The target is a core-binding (CB) domain-containing protein from Coemansia biformis, possibly just one domain of it. The binder is an antibody Fv, numbered sequentially along each chain.

Target sequence: MLYTDIELQRAKDIVETCDTVSPRTKGCYSSRIATWIHFCNTCCSGDDLITEQRLADYVEWLVSSGTAEHIRQGTTHIQQVIRNQLHGVMCYWRIQNGGRTDVSDPRQGPIFAEKWQQIAGHYSHLY

Starting design: VH: EVQLQQSGAELVKPGASVKLSCTASGFSIKDEEIHWVKQRPEQGLEWIGRIDRFLFDIRYDPKFQGKATITADTSSNSAYLQVSSLTSEDTAVYYCAREDEDEDSYYYWGQGTSVTVSS VL: DIQMTQTTSSLSASLGDRVTISCRASQDIYIYVNWYQQKPDGTVKLLIYYTSKLASGVPSRFSGSGSGTDYSLTISNLEQEDVATYFCQQEGFFPPTFGGGTKLEIK

Predicted starting complex, target first:
């Protein structure tokens, strides 16, 4: 486990406020959000606000730290692992910014888009 | 309930193009991966490509680059497959499917669209 | 591309039998194998994912196993509704690839 029991419990509390997830999905999203919180505690002094730049940094961290490979050992389909992790993180983003119409989706910004294209293109040759 | 409804059978001439549709109900395609799979008569299944509206990404099997074009329209909740420069090798049933993020598998399939290329 | 080989293209068995359908990958695919059922009317269903996990709504008489390059689907207590073509699929490597299928008939 890459995250602590405290990080996991916080992620579980957050998931209880996600408005579209089934009980089965709540389990999956808890671990994905806990991984995000751990990244923020390790790399961002505990500030877990989801921004375009941090989402790009997170995707890079999942690869560069070996975390994506650890999550799904033996796989060379790293992009799918990252995609799955981001579904949980985006559930948390909607909670952080729910009800607001003036907040830009971090997935649509140019910083994140360029990072994702680098990762998707780069790793498709290796896997 | 989740469903993928595909457009009707097509009879087309060699050299033409065809555009197939796959309309989702019970979920929004803006957060999902829609995959396209080809099945020639008496043959297996062949992955064409997918569109990922969650991360705004489109990927193809290299064999289908330039042959197939995958698009989506979130306002109609539909994905599309266009197959160009049709030959007899393109005669097939074409399926759309949604990849389940938790299972990395195609739990939901459309009913298939038969395309016949006839001179 | 990873080649998925189902050497048995057609299989005939009796009601109540146990049948095993094999699938071999051209290299290690790390258990990322799915099995699909295609009924004669063209309807496709997921049966098994991650080699051995049963998809929602699938009867427990279906099971999957394997590792490395060798994988199999087992159907115990064969029923008439199991008449179909069965496909393996790998998704551990891009692009996803399917086996050629094994057609199961009841004699």
């Amino acid at each position: 486990m890459l995250y602590t029991d405290i990080e996991l419990q916080r992620a579980k509390d957050i998931v209880e406020t996600c408005d579209t997830v089934s009980p089965r999905t709540k389990g999956c999203y808890s671990s994905r959000i806990a991984t995000w919180i751990h990244f923020c505690n390790t790399c961002c002094s505990g500030d877990d606000l989801i921004t375009e730049q941090r989402l790009a940094d997170y995707v890079e961290w999942l690869v560069s730290s070996g975390t994506a490979e650890h999550i799904r050992q033996g796989t060379t389909h790293i992009q799918q692992v990252i995609r799955n992790q981001l579904h949980g993180v985006m559930c948390y983003w909607r909670i952080q910014n729910g009800g607001r119409t003036d907040v830009s989706d971090p997935r649509q910004g140019p910083i994140f888009a360029e990072k994702w294209q680098q990762i998707a293109g780069h790793y498709s040759h290796l896997y | 309930e989740v469903q993928l409804q595909q457009s009707g059978a097509e009879l087309v001439k060699p050299g033409a193009s065809v555009k197939l549709s796959c309309t989702a109900s019970g979920f929004s395609i803006k957060d999902e991966e829609i995959h396209w799979v080809k099945q020639r008569p008496e043959q297996g299944l062949e992955w064409i490509g997918r569109i990922d509206r969650f991360l705004f990404d489109i990927r193809y099997d290299p064999k289908f680059q330039g042959k197939a074009t995958i698009t989506a329209d979130t306002s109609s909740n539909s994905a599309y497959l266009q197959v160009s420069s049709l030959t007899s090798e393109d005669t097939a049933v074409y399926y759309c499917a949604r990849e389940d993020e938790d299972e990395d598998s195609y739990y939901y399939w459309g009913q298939g669209t038969s395309v016949t290329v006839s001179s | 591309d990873i080649q998925m080989t189902q050497t048995t293209s057609s299989l005939s068995a009796s009601l109540g039998d146990r049948v095993t359908i094999s699938c071999r990958a051209s290299q290690d695919i790390y258990i990322y194998v799915n099995w699909y059922q295609q009924k004669p009317d063209g309807t496709v269903k997921l049966l098994i994912y991650y080699t051995s996990k049963l998809a929602s709504g699938v009867p427990s008489r279906f099971s999957g196993s394997g590792s490395g390059t060798d994988y199999s689907l087992t159907i115990s207590n064969l029923e008439q509704e199991d008449v179909a073509t069965y496909f393996c699929q790998q998704e551990g490597f891009f692009p996803p690839t399917f086996g050629g299928g094994t057609k199961l008939e009841i004699k």

Binder residues are labelled heavy or light; all others belong to the target. The site combines helical surface with a neighbouring loop. Heavy Phe54, Leu55 and Phe56 cover a largely hydrophobic patch around Leu86, Met90 and Phe112, acidic heavy-chain residues pair with Arg32 and Arg83, and the light chain meets the loop from Thr75 to His77. All structures and outcomes here are predictions from a model, untested by experiment.

## Mutant 1

The edits are heavy Asp31→Lys, Phe54→Trp and Glu101→Asp, and light Phe93→Gly. Heavy Phe54 lies against Leu86, His87, Met90 and Arg107, and heavy Glu101 forms a salt bridge with Arg32; the other two make only glancing contacts.

The mutant scores far below the starting design and has no reliable pose. Tryptophan may crowd the patch, while the shorter aspartate may miss Arg32.

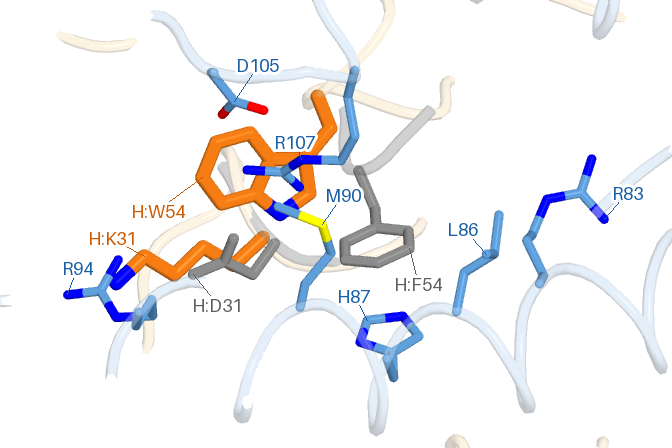
Heavy Phe54→Trp and Asp31→Lys on the earlier pose, with old side chains gray, new ones orange and target residues, including Leu86, His87 and Met90, blue. These views use one predicted model apiece and draw its polar contacts as dashes; the text follows the consensus of the predictions, so the two can differ.

## Mutant 2

Heavy Asp31→Trp, Arg50→Tyr and Phe54→Met replace, respectively, a residue grazing His87, one without lasting contact, and the ring on the hydrophobic patch.

Again the design scores far below the start, with its placement uncertain. Flexible methionine may fill the patch less well than a flat ring.

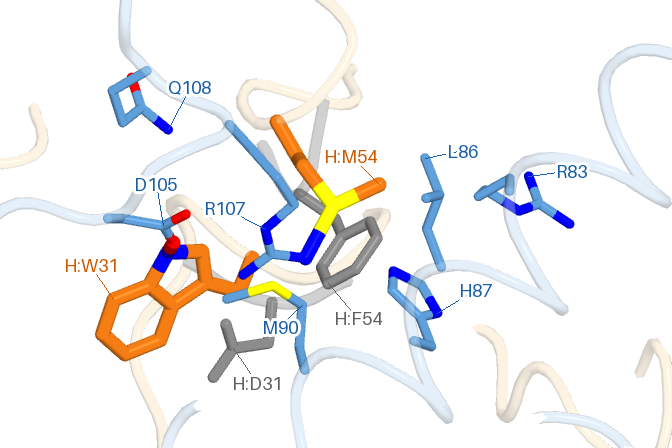
Heavy Phe54→Met and Asp31→Trp, with His87, Met90 and Arg107.

## Mutant 3

This mutant combines heavy Asp31→Phe and Asp102→Phe with light Tyr32→Phe. The original residues graze His87, pair with Arg32 and rest on Thr75, respectively.

It scores far below the start, and the model cannot place it confidently. Removing two acids that face an arginine-rich surface is a plausible cause.

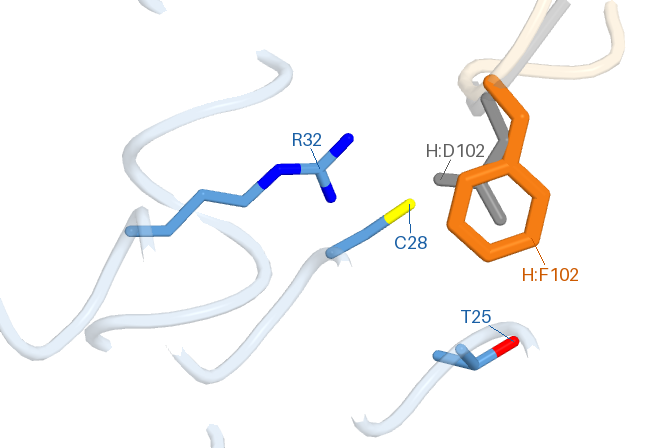
Heavy Asp102→Phe on the earlier pose, with Thr25, Cys28 and Arg32.

## Mutant 4

Heavy Asp102→Glu accompanies light Tyr32→Asn, Tyr50→Leu and Gly92→Arg. Heavy Asp102 pairs with Arg32, light Tyr32 rests on Thr75, light Tyr50 has no consistent contact, and the light Gly92 backbone hydrogen-bonds to Thr76.

Scoring above the start, this becomes the best design so far, and all four edits carry forward. Heavy Glu102 only brushes Arg24, and light Leu50 takes over packing against Thr75 from light position 32. Light Arg92, though near the like-charged Arg72, makes a main-chain hydrogen bond with Tyr127. Heavy His35 and Trp47 also engage Tyr127, and heavy Arg59 bonds to the Ser124 backbone. This new hold on the target's C-terminal tail probably explains the gain.

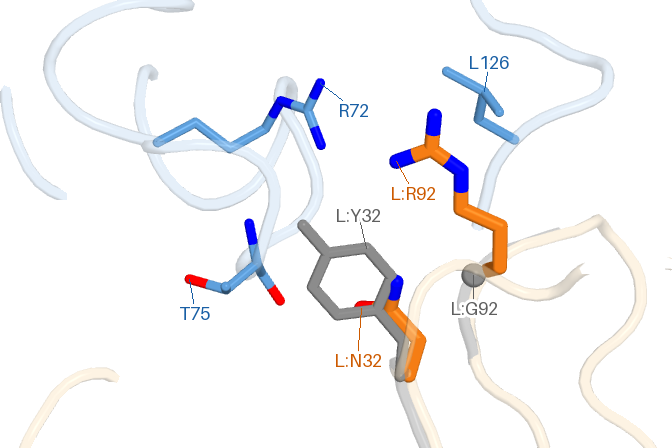
Light Gly92→Arg and Tyr32→Asn, with the old binder laid onto the new pose, beside Arg72, Thr75 and Leu126.

## Mutant 5

Next come heavy Leu55→Phe and Glu103→Leu, and light Arg92→Tyr. Heavy Leu55 sits against Arg83, Phe112 and Trp116, heavy Glu103 brushes Arg24, and light Arg92 bonds to Tyr127.

The mutant scores below mutant 4. Heavy Phe55 adds Leu86, heavy Leu103 makes no lasting contact, and light Tyr92 gains His77 and Leu126. However, heavy Asp52 and Phe54 stop packing against Arg83, suggesting that the larger ring disturbs its neighbours.

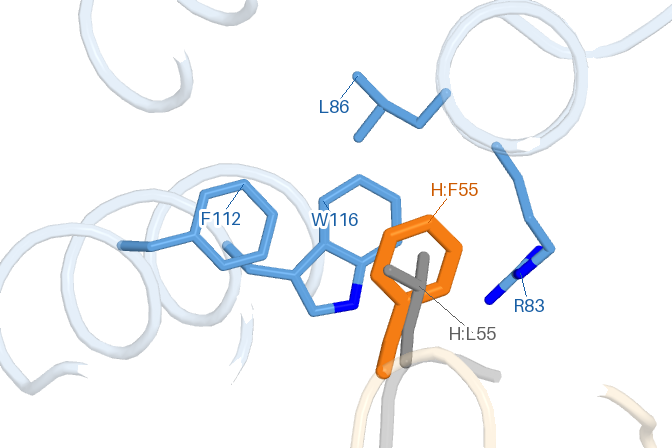
Heavy Leu55→Phe, with Arg83, Leu86, Phe112 and Trp116.

## Mutant 6

Heavy Leu55→Phe and light Arg92→Tyr recur, alongside heavy Glu33→Asp and light Phe94→Tyr. Heavy Glu33 pairs with Arg83, and light Phe94 shares a main-chain hydrogen bond with His125.

This combination scores far below the best design so far and yields no dependable pose. Either added edit might compound crowding at heavy position 55.

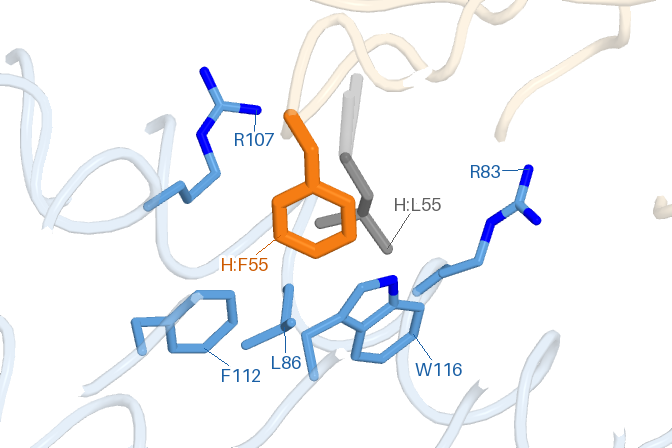
Heavy Leu55→Phe, with Arg83, Arg107, Phe112 and Trp116.

## Mutant 7

Heavy Phe54→Leu and Glu101→Asp join light Arg92→Ile and Phe94→His. The heavy residues cover the hydrophobic patch and contact Arg32 and His87; the light ones bond to Tyr127 and His125.

The result scores far below mutant 4, without a trustworthy pose. Both heavy edits keep the side chain's character but reduce its reach, which may matter here.

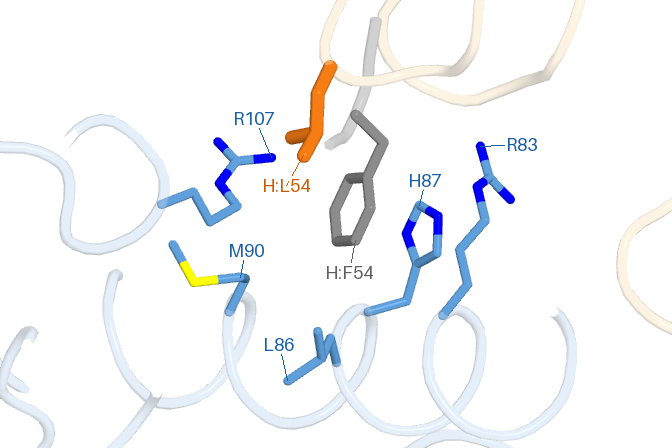
Heavy Phe54→Leu on the earlier pose, with Leu86, His87 and Met90.

## Mutant 8

The edits are heavy Glu33→Phe, Asp52→Gly and Leu55→Arg, and light Glu91→Met. All three heavy residues contact Arg83, two through salt bridges, while light Glu91 rests against Tyr127.

The mutant scores far below the best design so far, and its position is unresolved. Removing both acids while bringing a positive charge to the hydrophobic patch probably leaves Arg83 poorly matched.

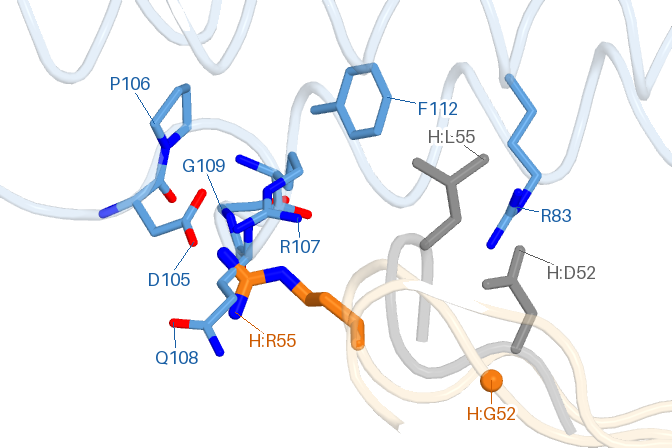
Heavy Leu55→Arg and Asp52→Gly on the earlier pose, with Arg83, Arg107 and Phe112.

## Mutant 9

Here heavy Asp57→Ser comes with light Arg92→His and Phe93→Tyr. The original residues skim Trp116, bond to Tyr127 and lie against Leu126, respectively.

The design scores about level with mutant 4, which is retained. Heavy Ser57 has no consistent contact, light His92 keeps the Tyr127 bond and adds His77, and light Tyr93 still meets Leu126. Preserving the hold on the tail may explain the tolerance.

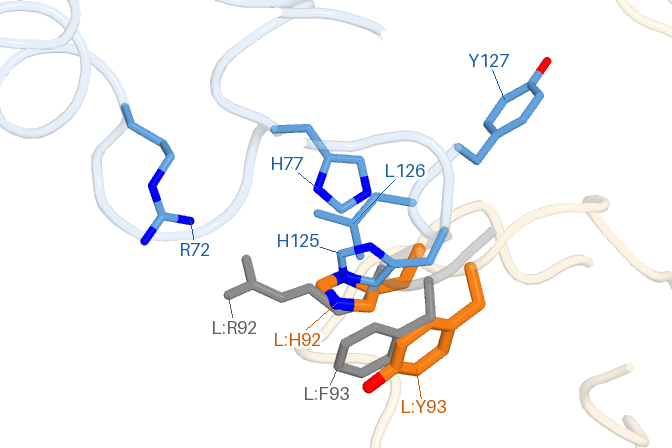
Light Arg92→His and Phe93→Tyr, with His77, Leu126 and Tyr127.

## Mutant 10

Heavy Tyr107→His is combined with light Phe93→Glu, Phe94→Tyr and Pro96→Leu. The original residues all touch the tail between His125 and Tyr127, the heavy one only faintly.

With no convincing pose, the mutant scores far below the best design so far. A charge beside Leu126 and the loss of a rigid proline could both disrupt the tail's seat.

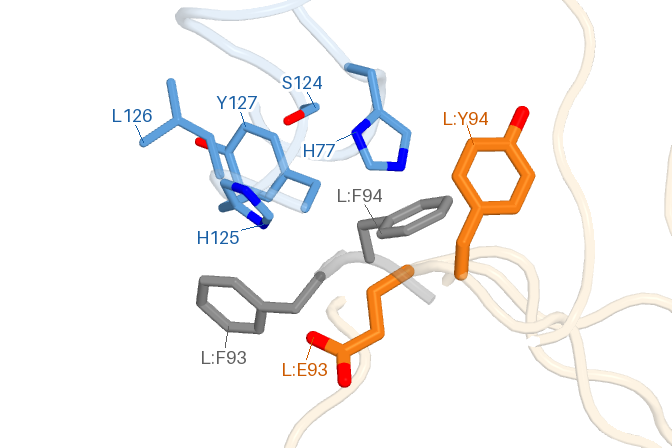
Light Phe93→Glu and Phe94→Tyr, with His125, Leu126 and Tyr127.

## Mutant 11

The heavy chain receives Phe56→Trp, Asp57→Trp, Arg59→His and Glu101→Lys. In order, the old residues lie against Arg107 and Gln108, skim Trp116, bond to the Ser124 and Leu126 backbone, and pair with Arg32.

This mutant also scores far below mutant 4 and cannot be placed reliably. Lysine may repel Arg32, and histidine may be too short to reach the tail.

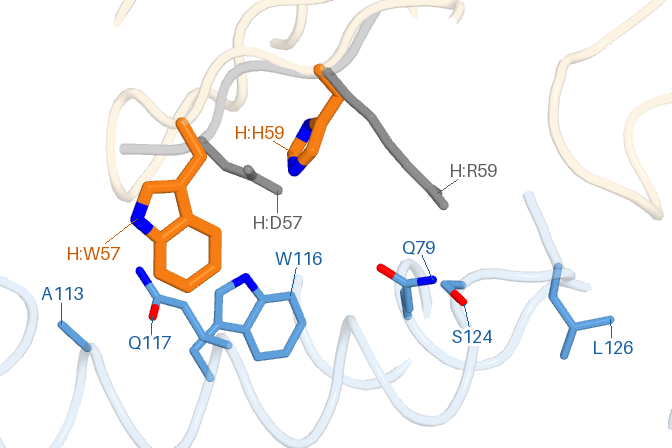
Heavy Arg59→His and Asp57→Trp on the earlier pose, with Trp116, Ser124 and Leu126.

## Mutant 12

Heavy Glu101→Asp joins light Ile31→Asn and Phe94→Ile. The old residues contact Arg32 and His87, Thr75, and His125, respectively.

It scores far below the best design so far. Heavy Asp101 switches from Arg32 to Arg83, light Asn31 leaves Thr75, and light Ile94 merely grazes His77. Heavy His35 and Trp47 lose Tyr127, and heavy Arg59 loses its bond to Ser124. The loosened tail probably outweighs new contacts elsewhere.

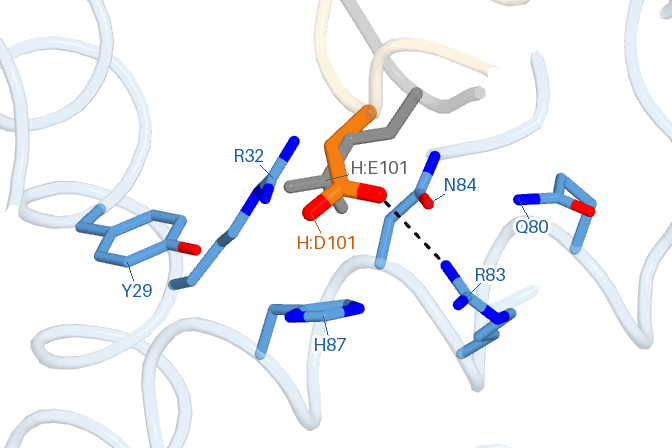
Heavy Glu101→Asp, with Arg32, Arg83, Asn84 and His87.

## Mutant 13

Heavy Phe54→Leu returns with light Ile31→Ala, Arg92→Met and Pro96→Tyr. Heavy Phe54 covers the hydrophobic patch, light Ile31 touches Thr75, and the other two meet Tyr127.

The mutant scores below mutant 4 and adopts a different pose. Heavy Leu54 abandons the patch for a backbone bond to Arg94. Light Ala31 meets Tyr127, light Met92 moves to Trp116, and light Tyr96 has no stable contact. The replaced ring and proline may have helped fix the earlier orientation.

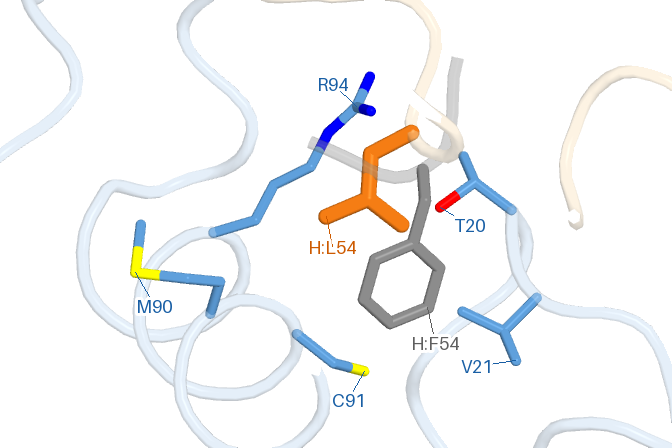
Heavy Phe54→Leu, with the old binder laid onto the new pose, beside Met90, Cys91 and Arg94.

## Mutant 14

The edits are heavy Glu33→Arg and light Asn32→Phe and Arg92→Tyr. Heavy Glu33 pairs with Arg83, light Asn32 grazes Thr75, and light Arg92 bonds to Tyr127 while sitting near Arg72.

This mutant scores far above mutant 4 and becomes the best design so far, with all three edits kept. Light Phe32 spreads across Thr75, Thr76 and His77. Light Tyr92 removes the like-charge pairing, keeps the Tyr127 bond and lies against His77 and Leu126. Heavy Arg33 hydrogen-bonds to Gln80 and packs against Arg83 despite their shared charge, perhaps offset by heavy Asp52 and Glu101, which both pair with Arg83.

Fuller coverage of the loop probably helps, but no edit is isolated: light Tyr92 also appears in mutants 5 and 6, and light Phe32 in mutant 3.

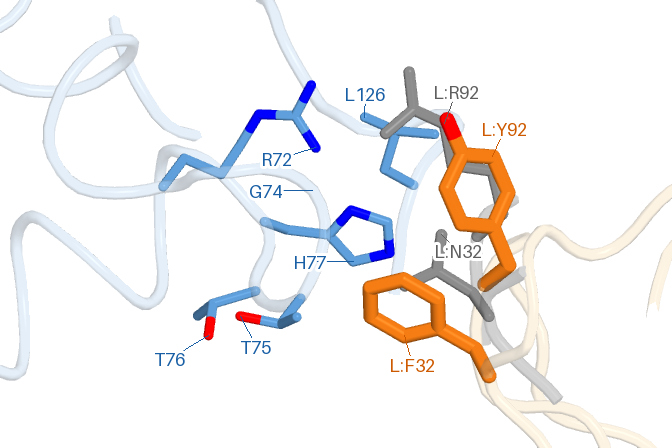
Light Arg92→Tyr and Asn32→Phe, with Thr75, Thr76, His77 and Leu126.

## Mutant 15

Heavy Asp31→Glu accompanies light Leu50→Tyr, Tyr92→Leu and Phe94→Tyr. Heavy Asp31 contacts Arg83 and Arg107, light Leu50 skims Thr75, light Tyr92 spans His77 and the tail, and light Phe94 meets His125 and Tyr127.

The design scores far below mutant 14. Heavy Glu31 pairs with Arg94 and Arg107, and light Tyr50 has no regular contact. Light Leu92 loses His77 and Leu126, while light Tyr94 packs against His125 instead of Tyr127. Both keep their main-chain bonds, so lost side-chain packing is a likely cause.

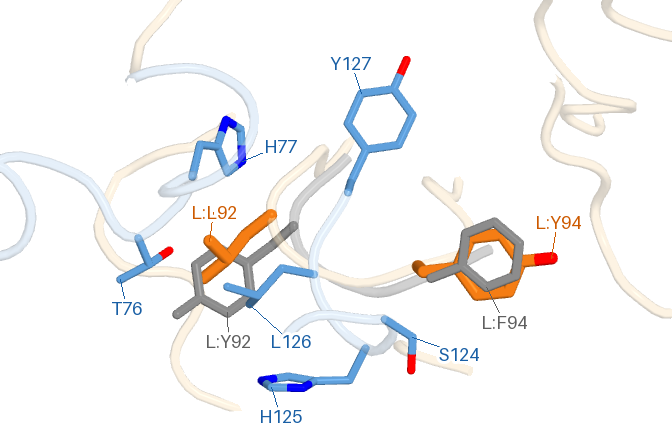
Light Tyr92→Leu and Phe94→Tyr, with His77, His125, Leu126 and Tyr127.

## The final design

Mutant 14 is the best overall and scores far above the start, with a moderately confident predicted interface. Its net edits are heavy Glu33→Arg and Asp102→Glu, and light Tyr32→Phe, Tyr50→Leu and Gly92→Tyr.

Final design: VH: EVQLQQSGAELVKPGASVKLSCTASGFSIKDERIHWVKQRPEQGLEWIGRIDRFLFDIRYDPKFQGKATITADTSSNSAYLQVSSLTSEDTAVYYCAREDEEEDSYYYWGQGTSVTVSS VL: DIQMTQTTSSLSASLGDRVTISCRASQDIYIFVNWYQQKPDGTVKLLIYLTSKLASGVPSRFSGSGSGTDYSLTISNLEQEDVATYFCQQEYFFPPTFGGGTKLEIK

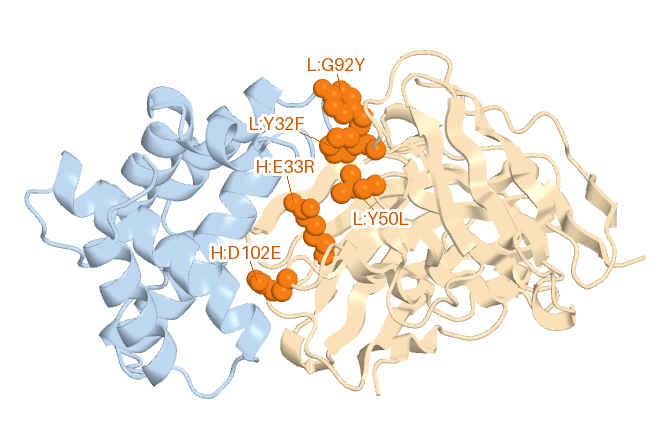
The final complex, with the target pale blue, the binder pale orange and side chains that differ from the start as orange spheres.

The predictions favor hydrophobic heavy Phe54, Leu55 and Phe56 over the helical patch, and acids at heavy positions 31, 52, 101 and 102 facing Arg107, Arg83 and Arg32. Heavy position 33 accommodates arginine reaching Gln80. Aromatic rings at light positions 32 and 92 suit the Thr75–His77 loop, while heavy His35, Trp47 and Arg59 and light Glu91, Phe94 and Pro96 hold the tail, especially Tyr127.

Although edits are always tested in groups, the predictions argue against stripping acids from the basic surface, loosening the tail, or replacing heavy Phe54, Leu55 or Glu101 or light Phe94, even with similar side chains.